This note follows a nanobody modelled against a CYTH domain-containing protein from Verrucomicrobiales, as single or paired replacements are made in it. Each design is compared with the incumbent, the best design so far. None of these effects has been checked at the bench: structures and outcomes alike are computed predictions.

Target sequence: MPSSLPPLQLRFFCEEPFKGFARIEGIATIEETGVTFEYAMTGSVGTTPKGSVRKHLSFDDIASIELRKHWLSASRFRFRAKSLKAIDSYPTTDPSVFEIEVAQESRTDKPAFAQALRAAFERHLASSSASIMS

Starting nanobody: QVQLQESGGGLVQPGGSLRLSCAASGRISSINLMSWFRQAPGKEREFVAVAWRGDGATFYADSVQGRFTVSRDDAKNTVYLQMNSLKPEDTAVYYCAITARLLGGKSDLYWGQGTQVTVSS

Folding the sequences together gives this model.
Amino acid sequence: MPSSLPPLQLRFFCEEPFKGFARIEGIATIEETGVTFEYAMTGSVGTTPKGSVRKHLSFDDIASIELRKHWLSASRFRFRAKSLKAIDSYPTTDPSVFEIEVAQESRTDKPAFAQALRAAFERHLASSSASIMS
Amino acid sequence: QVQLQESGGGLVQPGGSLRLSCAASGRISSINLMSWFRQAPGKEREFVAVAWRGDGATFYADSVQGRFTVSRDDAKNTVYLQMNSLKPEDTAVYYCAITARLLGGKSDLYWGQGTQVTVSS
């Protein structure tokens, strides 16, 4: 029998906010209510809870999710927020979009992560429509 | 567009303290992160500390954890670095770096000119 999968995770990095002088590295975890990002700066104190930032982006705050592929660089997931405030403390370049780059270690996990993320977001959207109709 | 003014560097003995400041000015709508980097002679620029806007956390390089404290005053668009228990290895030019959103909506990373910190007996 196939075993159930643990919550899907993707290793990611962000270089754009620092133009390559430093990078943010972390793990994105798909959860029922949204995506949890846990990350730290490269060269900071480890990846322990004391040295990391943990942010939860609720699906209620996401307008759209896009996977962009690059011929010269890592694929990127783009989380467009419904409001600037929703991601105001995130490491963004575009104030309305939080973008993560797929780490080399997670390249083989990318297709399953993308499918699971789309499914979770679509389930959320369907649930929200049913709630409004009640 | 954005000007960063660093101050507070200087010469100090090992075990001493310094407090760096960096004030941002220009047509800024908001500042997301405020950070410090440093570059010692013959080395690449390295991360020191960052403070995120809002309820965000602070992060420190392992070499400065417990000795340095980053803080920010968003009313003044200013980031500070309190440096305690300074060691000769902390000798470097210290740069502030911020991610700022301009009034025209563009967001980018901006660097200061740097301030020298020298720790020697």

Residues are numbered sequentially along each chain, not by an antibody scheme. In the starting model, the nanobody lies over a target surface formed by the loop around P17–A22, the strands carrying Y39–M41 and V53, and the loop from D88 to P95. From CDR1, L33 packs on target F18 and N32 hydrogen-bonds to the backbone of Y90. In CDR2, W52 lies against I24 and P91, R53 pairs with D88, and F59 covers A40, M41, S52 and V53. CDR3 contributes R101 on P95, S107 at T93, D108 in a salt bridge with K19, and L109 on F18 and K19. Framework residues F37, R45, F47 and W111 add contacts, mostly around F21.

## Design 1: S107K and D108E

Both replacements are in CDR3. In the incumbent, S107's side chain hydrogen-bonds to the backbone of target T93 and packs on that residue, while D108 forms a salt bridge with K19. S107K introduces a long, positively charged side chain; D108E keeps the negative charge but lengthens its carrier.

The modelled interface deteriorates, and the incumbent stays. Neither new side chain is placed with confidence. A plausible inference is that lysine is a poor substitute for a small serine close to K19, which is also positive, but the pair cannot be separated.

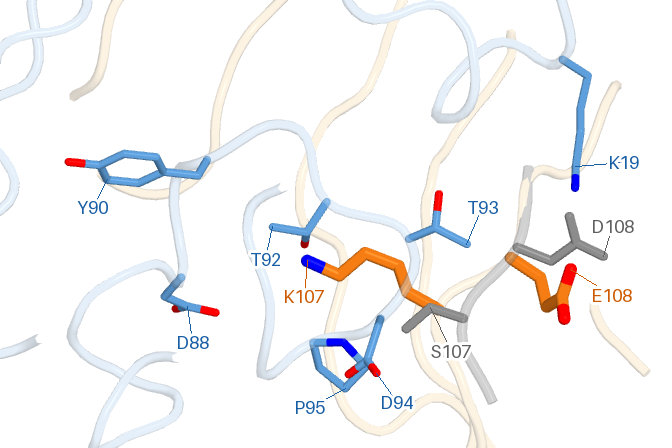
Close-up of S107K and D108E laid onto the incumbent's pose, with the old side chains gray, the new ones orange and target residues including K19, T93 and D94 blue. Here and below, any dashes link polar atoms that lie close in one sampled model; the text counts only contacts that most of the models share.

## Design 2: W52H and S107F

W52, in CDR2, packs on target I24 and P91. S107 again starts with its hydrogen bond to the T93 backbone. W52H exchanges a large aromatic ring for a smaller, more polar one; S107F puts a bulky aromatic where a small polar residue was.

This design is expected to be a stronger binder, and both replacements are carried forward. H52 now packs on F18 and P91, while F107 reaches P17, K19 and T93. The whole pose shifts: N32 gains packing on P91 and T92, but R53 loses its salt bridge with D88. The added hydrophobic surface at 107 may help, though the credit cannot be divided between the two replacements.

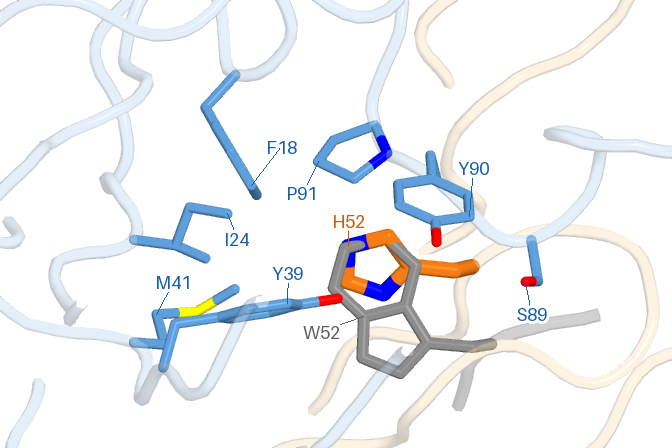
Close-up of W52H, with target residues including F18, I24, Y39 and P91.

## Design 3: G54L and L109Q

G54, in CDR2, makes only marginal contact with target D88. L109, in CDR3, packs on K19 in the incumbent. One replacement adds a greasy side chain beside an acidic residue, and the other turns a greasy side chain into a polar amide.

The modelled interface deteriorates badly, so neither replacement is kept. The model gives no reliable placement for L54 or Q109. Leucine has little to offer a charged aspartate, and glutamine gives up hydrophobic character; either could contribute, and this design does not say which matters more.

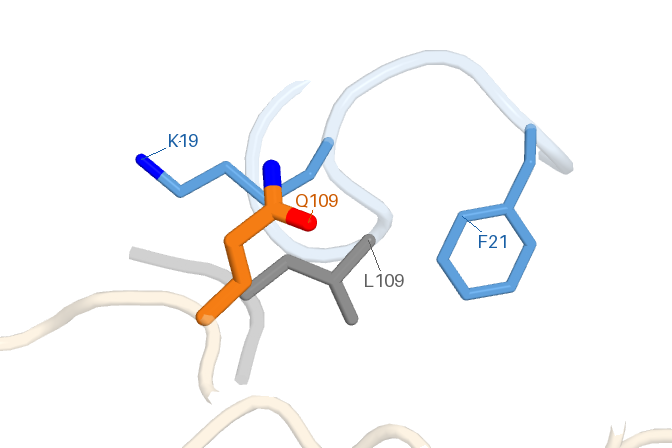
Close-up of L109Q beside target residues K19 and F21.

## Design 4: S35M

S35 sits at the end of CDR1 and only grazes target F21. The replacement is methionine, which is much larger and hydrophobic.

It is expected to be a far weaker binder, and S35 is retained. M35 has no dependable position in the model. The likeliest explanation is size: a long side chain probably crowds a spot where serine fits with little contact.

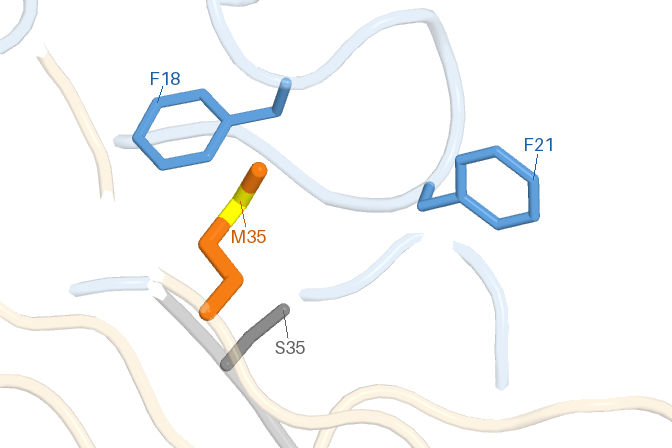
Close-up of S35M near target residues F18 and F21.

## Design 5: R53N

R53, in CDR2, packs on target D88, hydrogen-bonds to its backbone and forms another hydrogen bond with T92. Asparagine is still polar, but it is shorter and carries no charge.

A large predicted loss follows, and the incumbent keeps R53. The contacts of N53 cannot be read with confidence. The loss is consistent with asparagine lacking both the reach and the positive charge that suit arginine to acidic D88.

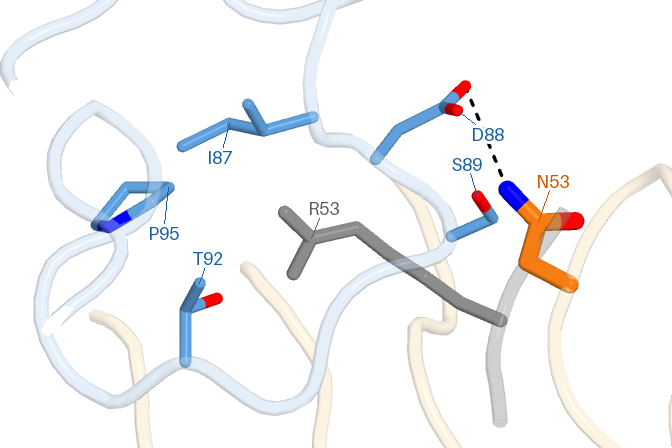
Close-up of R53N, with target residues including D88, S89 and T92.

## Design 6: T99N

T99, in CDR3, packs on target K19. Asparagine replaces its small, branched side chain with a slightly longer one ending in an amide.

The modelled interface improves, and T99N joins the incumbent. N99 gives up the packing on K19 and hydrogen-bonds through its side chain to the backbone of P17. The pose shifts again: L33 now packs on P91, and F37 gains F18 and A22, while N32 loses its packing on P91 and T92. The amide's ability to hydrogen-bond probably helps, although the wider shift may contribute as well.

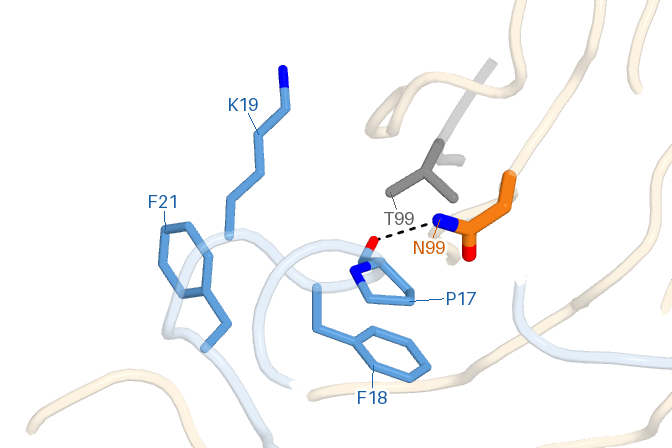
Close-up of T99N, with target residues P17, F18, K19 and F21.

## Design 7: R101H

R101, in CDR3, packs on target P95, with acidic D94 next to it in the sequence. Histidine is shorter than arginine and mostly uncharged at neutral pH.

This is expected to be a much weaker binder, and R101 remains. H101 cannot be placed confidently. Loss of length or of steady positive charge may be to blame, but the incumbent's one listed contact, with P95, does not settle the matter.

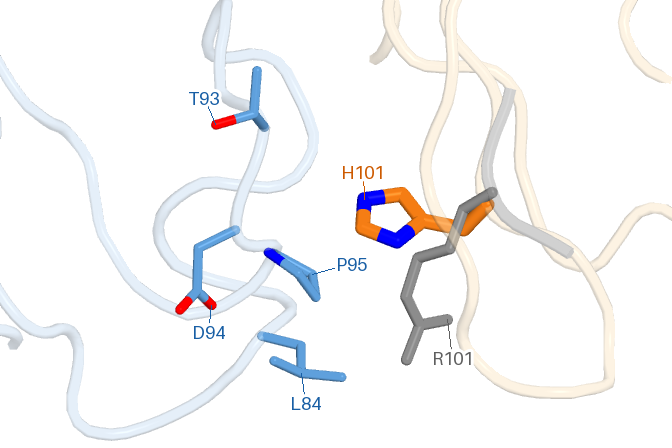
Close-up of R101H laid onto the incumbent's pose, with target residues L84, T93, D94 and P95.

## Design 8: L109A

L109 now packs on both F18 and K19 of the target. Alanine keeps the nonpolar character but removes most of the side chain.

The modelled interface deteriorates sharply, and L109 stays. No trustworthy pose emerges for A109. With L109A as the only replacement, the result suggests that hydrophobic character is not enough here and that leucine's bulk matters too.

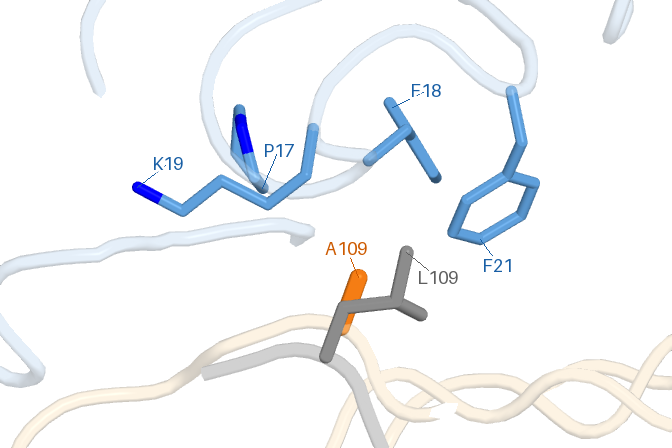
Close-up of L109A, with target residues P17, F18, K19 and F21.

## Design 9: R101Y and L109I

R101 packs on target P95, and L109 on F18 and K19. Tyrosine brings an aromatic ring but no charge; isoleucine matches leucine in size but branches closer to the backbone.

Again the predicted loss is large, and neither replacement is adopted. Both new side chains are left without a confident position. Lost charge at 101 and altered shape at 109 are both possible causes, and the pairing hides their separate effects.

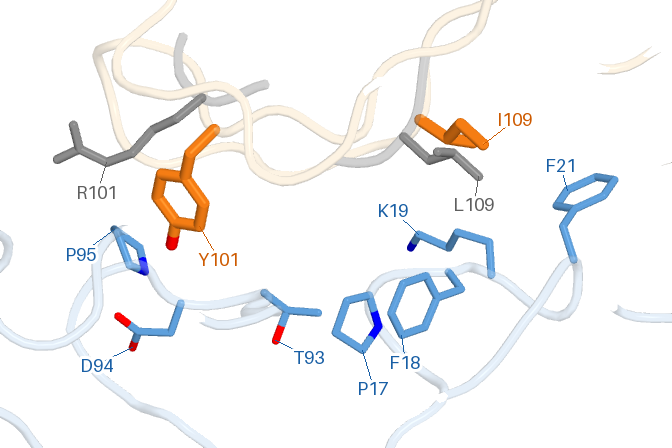
Close-up of L109I and R101Y, with target residues including F18, K19, D94 and P95.

## Design 10: H52D and F107I

In the incumbent's current pose, H52 hydrogen-bonds to target Y39 and packs on V53. F107 packs on T92, T93 and P95, and its backbone hydrogen-bonds with that of T93. Aspartate adds negative charge at 52, while isoleucine keeps 107 hydrophobic but not aromatic.

This design is expected to be a far weaker binder, so H52 and F107 both remain. The model settles on no clear arrangement for either new side chain. A charged group next to V53 and the loss of an aromatic ring at 107 are both reasonable suspects, but neither can be singled out.

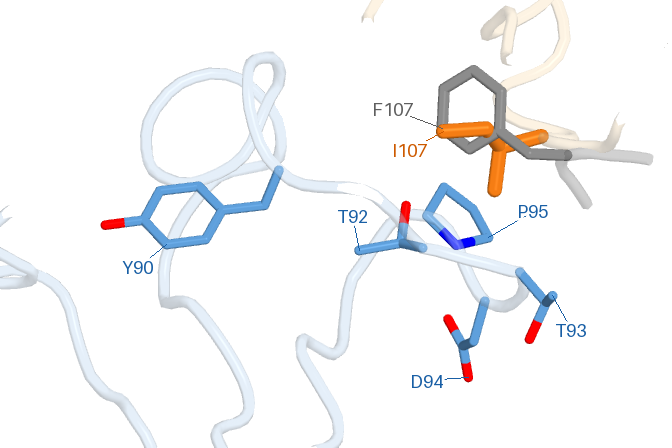
Close-up of F107I, with target residues Y90, T92, T93, D94 and P95.

## Design 11: F59M

F59, at the end of CDR2, packs on target A40, M41, P49, G51 and S52. Methionine is also hydrophobic, but it is slimmer and more flexible than phenylalanine.

The modelled interface improves, and F59M is carried forward. M59 leaves P49, G51 and S52 and packs instead on Y39, A40, M41 and V53. Its flexible side chain may adapt better to this largely nonpolar patch.

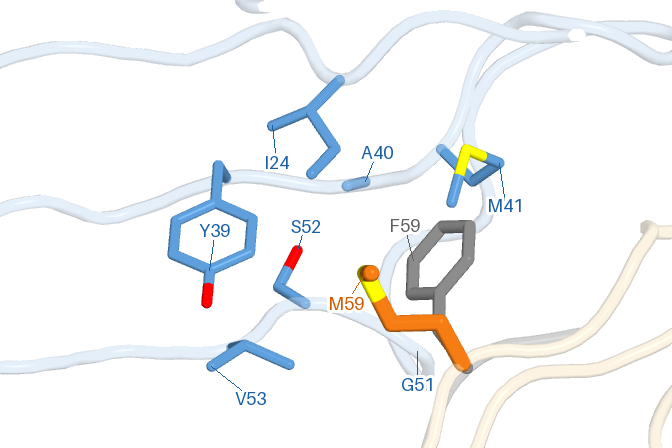
Close-up of F59M, with target residues including Y39, A40, M41 and V53.

## Design 12: N32T

N32, in CDR1, hydrogen-bonds through its side chain to the backbones of target Y90 and T92, and also to T92's side chain. Threonine can still hydrogen-bond, but it is shorter and has a hydroxyl in place of the amide.

The replacement is predicted to weaken binding greatly, and N32 is kept. T32 packs on P95 and makes none of those hydrogen bonds; F107 also loses its backbone hydrogen bond with T93. Asparagine's amide seems better suited to this polar stretch of the loop.

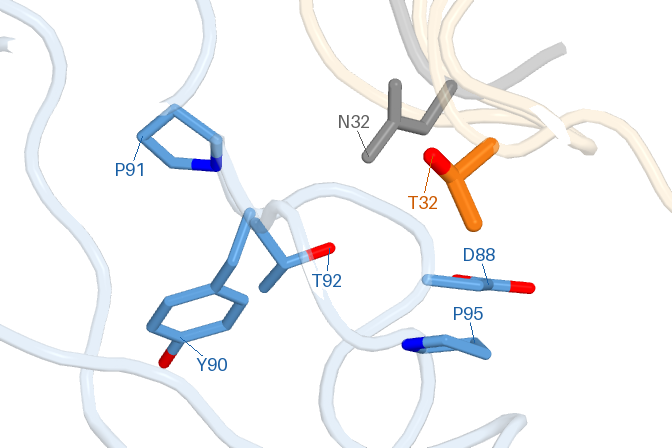
Close-up of N32T, with target residues including Y90, T92 and P95.

## Design 13: S29V and N32T

S29, in CDR1, has no steady contact with the target, whereas N32 has the hydrogen bonds just described. Valine makes position 29 hydrophobic, and N32T returns in its company.

The modelled interface deteriorates, and the incumbent is unchanged. V29 still makes no steady contact. T32 this time hydrogen-bonds to the backbones of T92 and T93 and packs on P95, but the link to Y90 is missing. H52 also loses its hydrogen bond to Y39. Threonine's partial replacement of asparagine's contacts is a likely weakness; the part played by V29 is unclear.

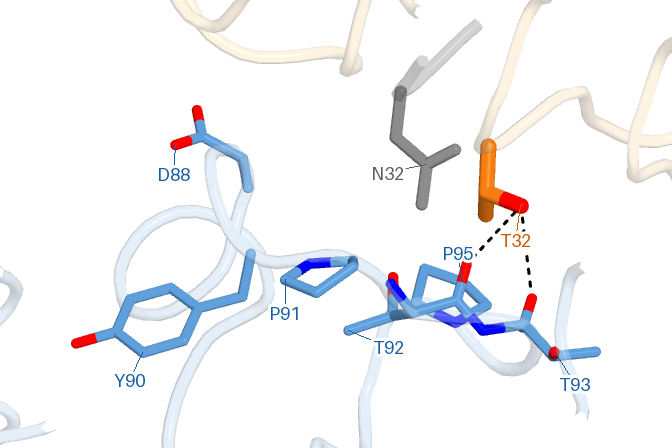
Close-up of N32T in the design that also carries S29V, with target residues including Y90, T92 and T93.

## Design 14: S35M on the current incumbent

S35 now only brushes target F18. The same methionine replacement is made again, this time with N99 and M59 in place.

A much weaker binder is expected, and S35 stays. M35 does pack on F18, and R53 regains a salt bridge with D88. However, F37 loses F18, N32 loses the T92 backbone, and N99 loses its hydrogen bond to P17. The larger side chain probably displaces neighbors whose contacts are worth more than its own.

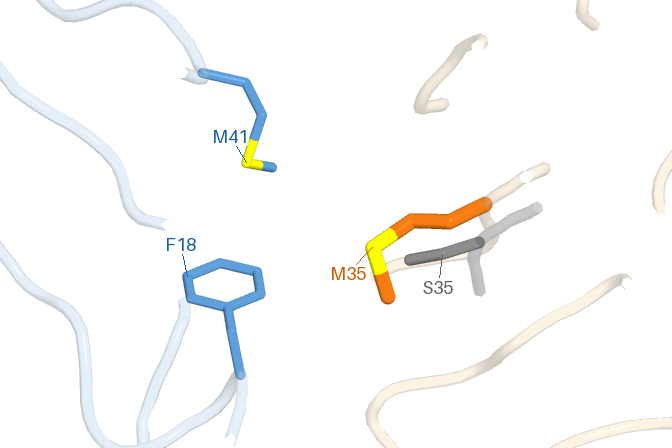
Close-up of S35M on the current incumbent, with target residues F18 and M41.

## Design 15: G104S and F107S

G104, in CDR3, has no steady target contact. F107 packs on T93 and P95 and shares a backbone hydrogen bond with T93. Serine is small and polar at both positions.

The modelled interface deteriorates by a wide margin, and both original residues remain. S104 is still without steady contact, and S107 only skims T92, T93 and P95, with its backbone hydrogen bond gone. R53 gains a salt bridge with D88, evidently not enough to compensate. Loss of the aromatic surface at 107 is the plainest explanation, though G104S cannot be excluded.

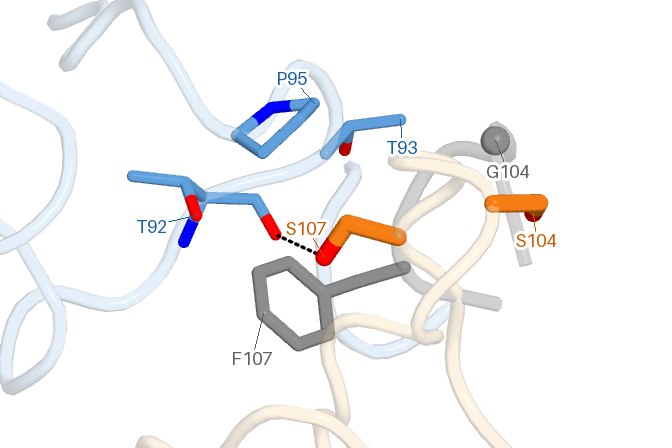
Close-up of F107S and G104S, with target residues T92, T93 and P95.

## Design 16: F107G

F107 has the same contacts with target T93 and P95 as before. Glycine removes its side chain entirely.

This is expected to be a far weaker binder, and F107 is retained. G107 keeps the backbone hydrogen bond with T93 but loses the packing on T93 and P95. N32 also loses its hydrogen bond to the T92 backbone. As the only replacement, F107G suggests that the backbone bond cannot stand in for the aromatic side chain.

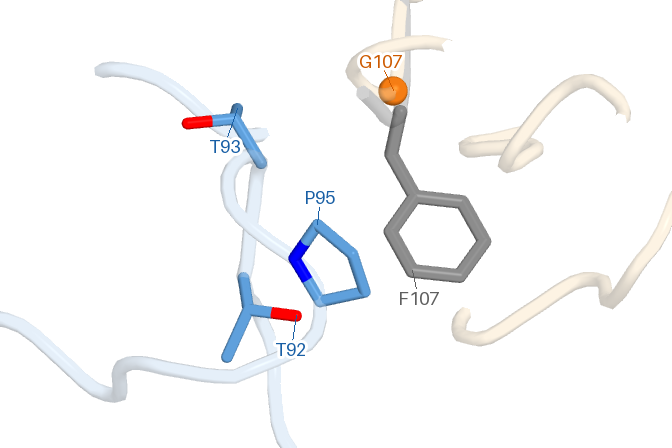
Close-up of F107G, with target residues T92, T93 and P95.

## The resulting nanobody

The best design is the incumbent from design 11, carrying W52H, S107F, T99N and F59M. Its modelled interface is confident, and it is predicted to be a far stronger binder than the starting nanobody.

Best design: QVQLQESGGGLVQPGGSLRLSCAASGRISSINLMSWFRQAPGKEREFVAVAHRGDGATMYADSVQGRFTVSRDDAKNTVYLQMNSLKPEDTAVYYCAINARLLGGKFDLYWGQGTQVTVSS

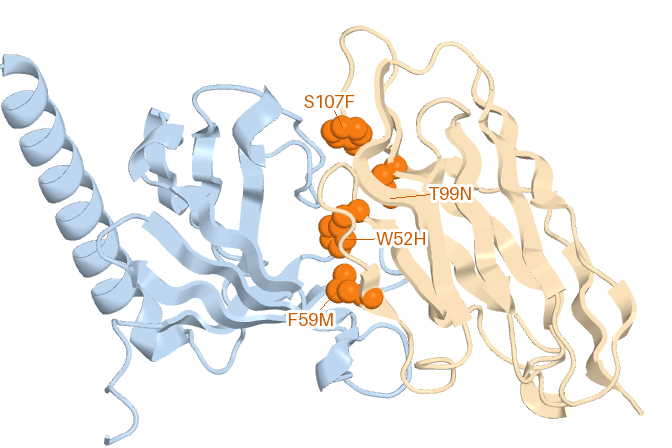
The whole complex, with the target in pale blue, the nanobody in pale orange and the replaced side chains as orange spheres.

## What this target wants from a binder

The predictions favor a nanobody that combines hydrophobic packing with well-placed polar contacts. Position 109 favors leucine against F18 and K19: alanine alone is too small, and the polar or reshaped alternatives fare badly in pairs. Position 107 favors phenylalanine on T93 and P95; glycine alone is costly, and the other residues tried there did poorly, though always with a partner. Position 59 favors flexible, hydrophobic methionine over the Y39–V53 patch.

Among polar positions, 32 favors asparagine, whose side chain reaches the Y90 and T92 backbones, and 99 favors asparagine bonded to the P17 backbone. Arginine is preferred at 53, beside D88, and at 101, on P95, although the reason at 101 is less certain. D108 is worth keeping opposite K19, but its only replacement was tested alongside another. Histidine at 52 belongs to the best design and bonds to Y39, yet its own contribution was never isolated.

What the predictions advise against is bulk at position 35, where methionine fails in two different incumbents, and trimming the large side chains that cover F18 and the T93–P95 loop.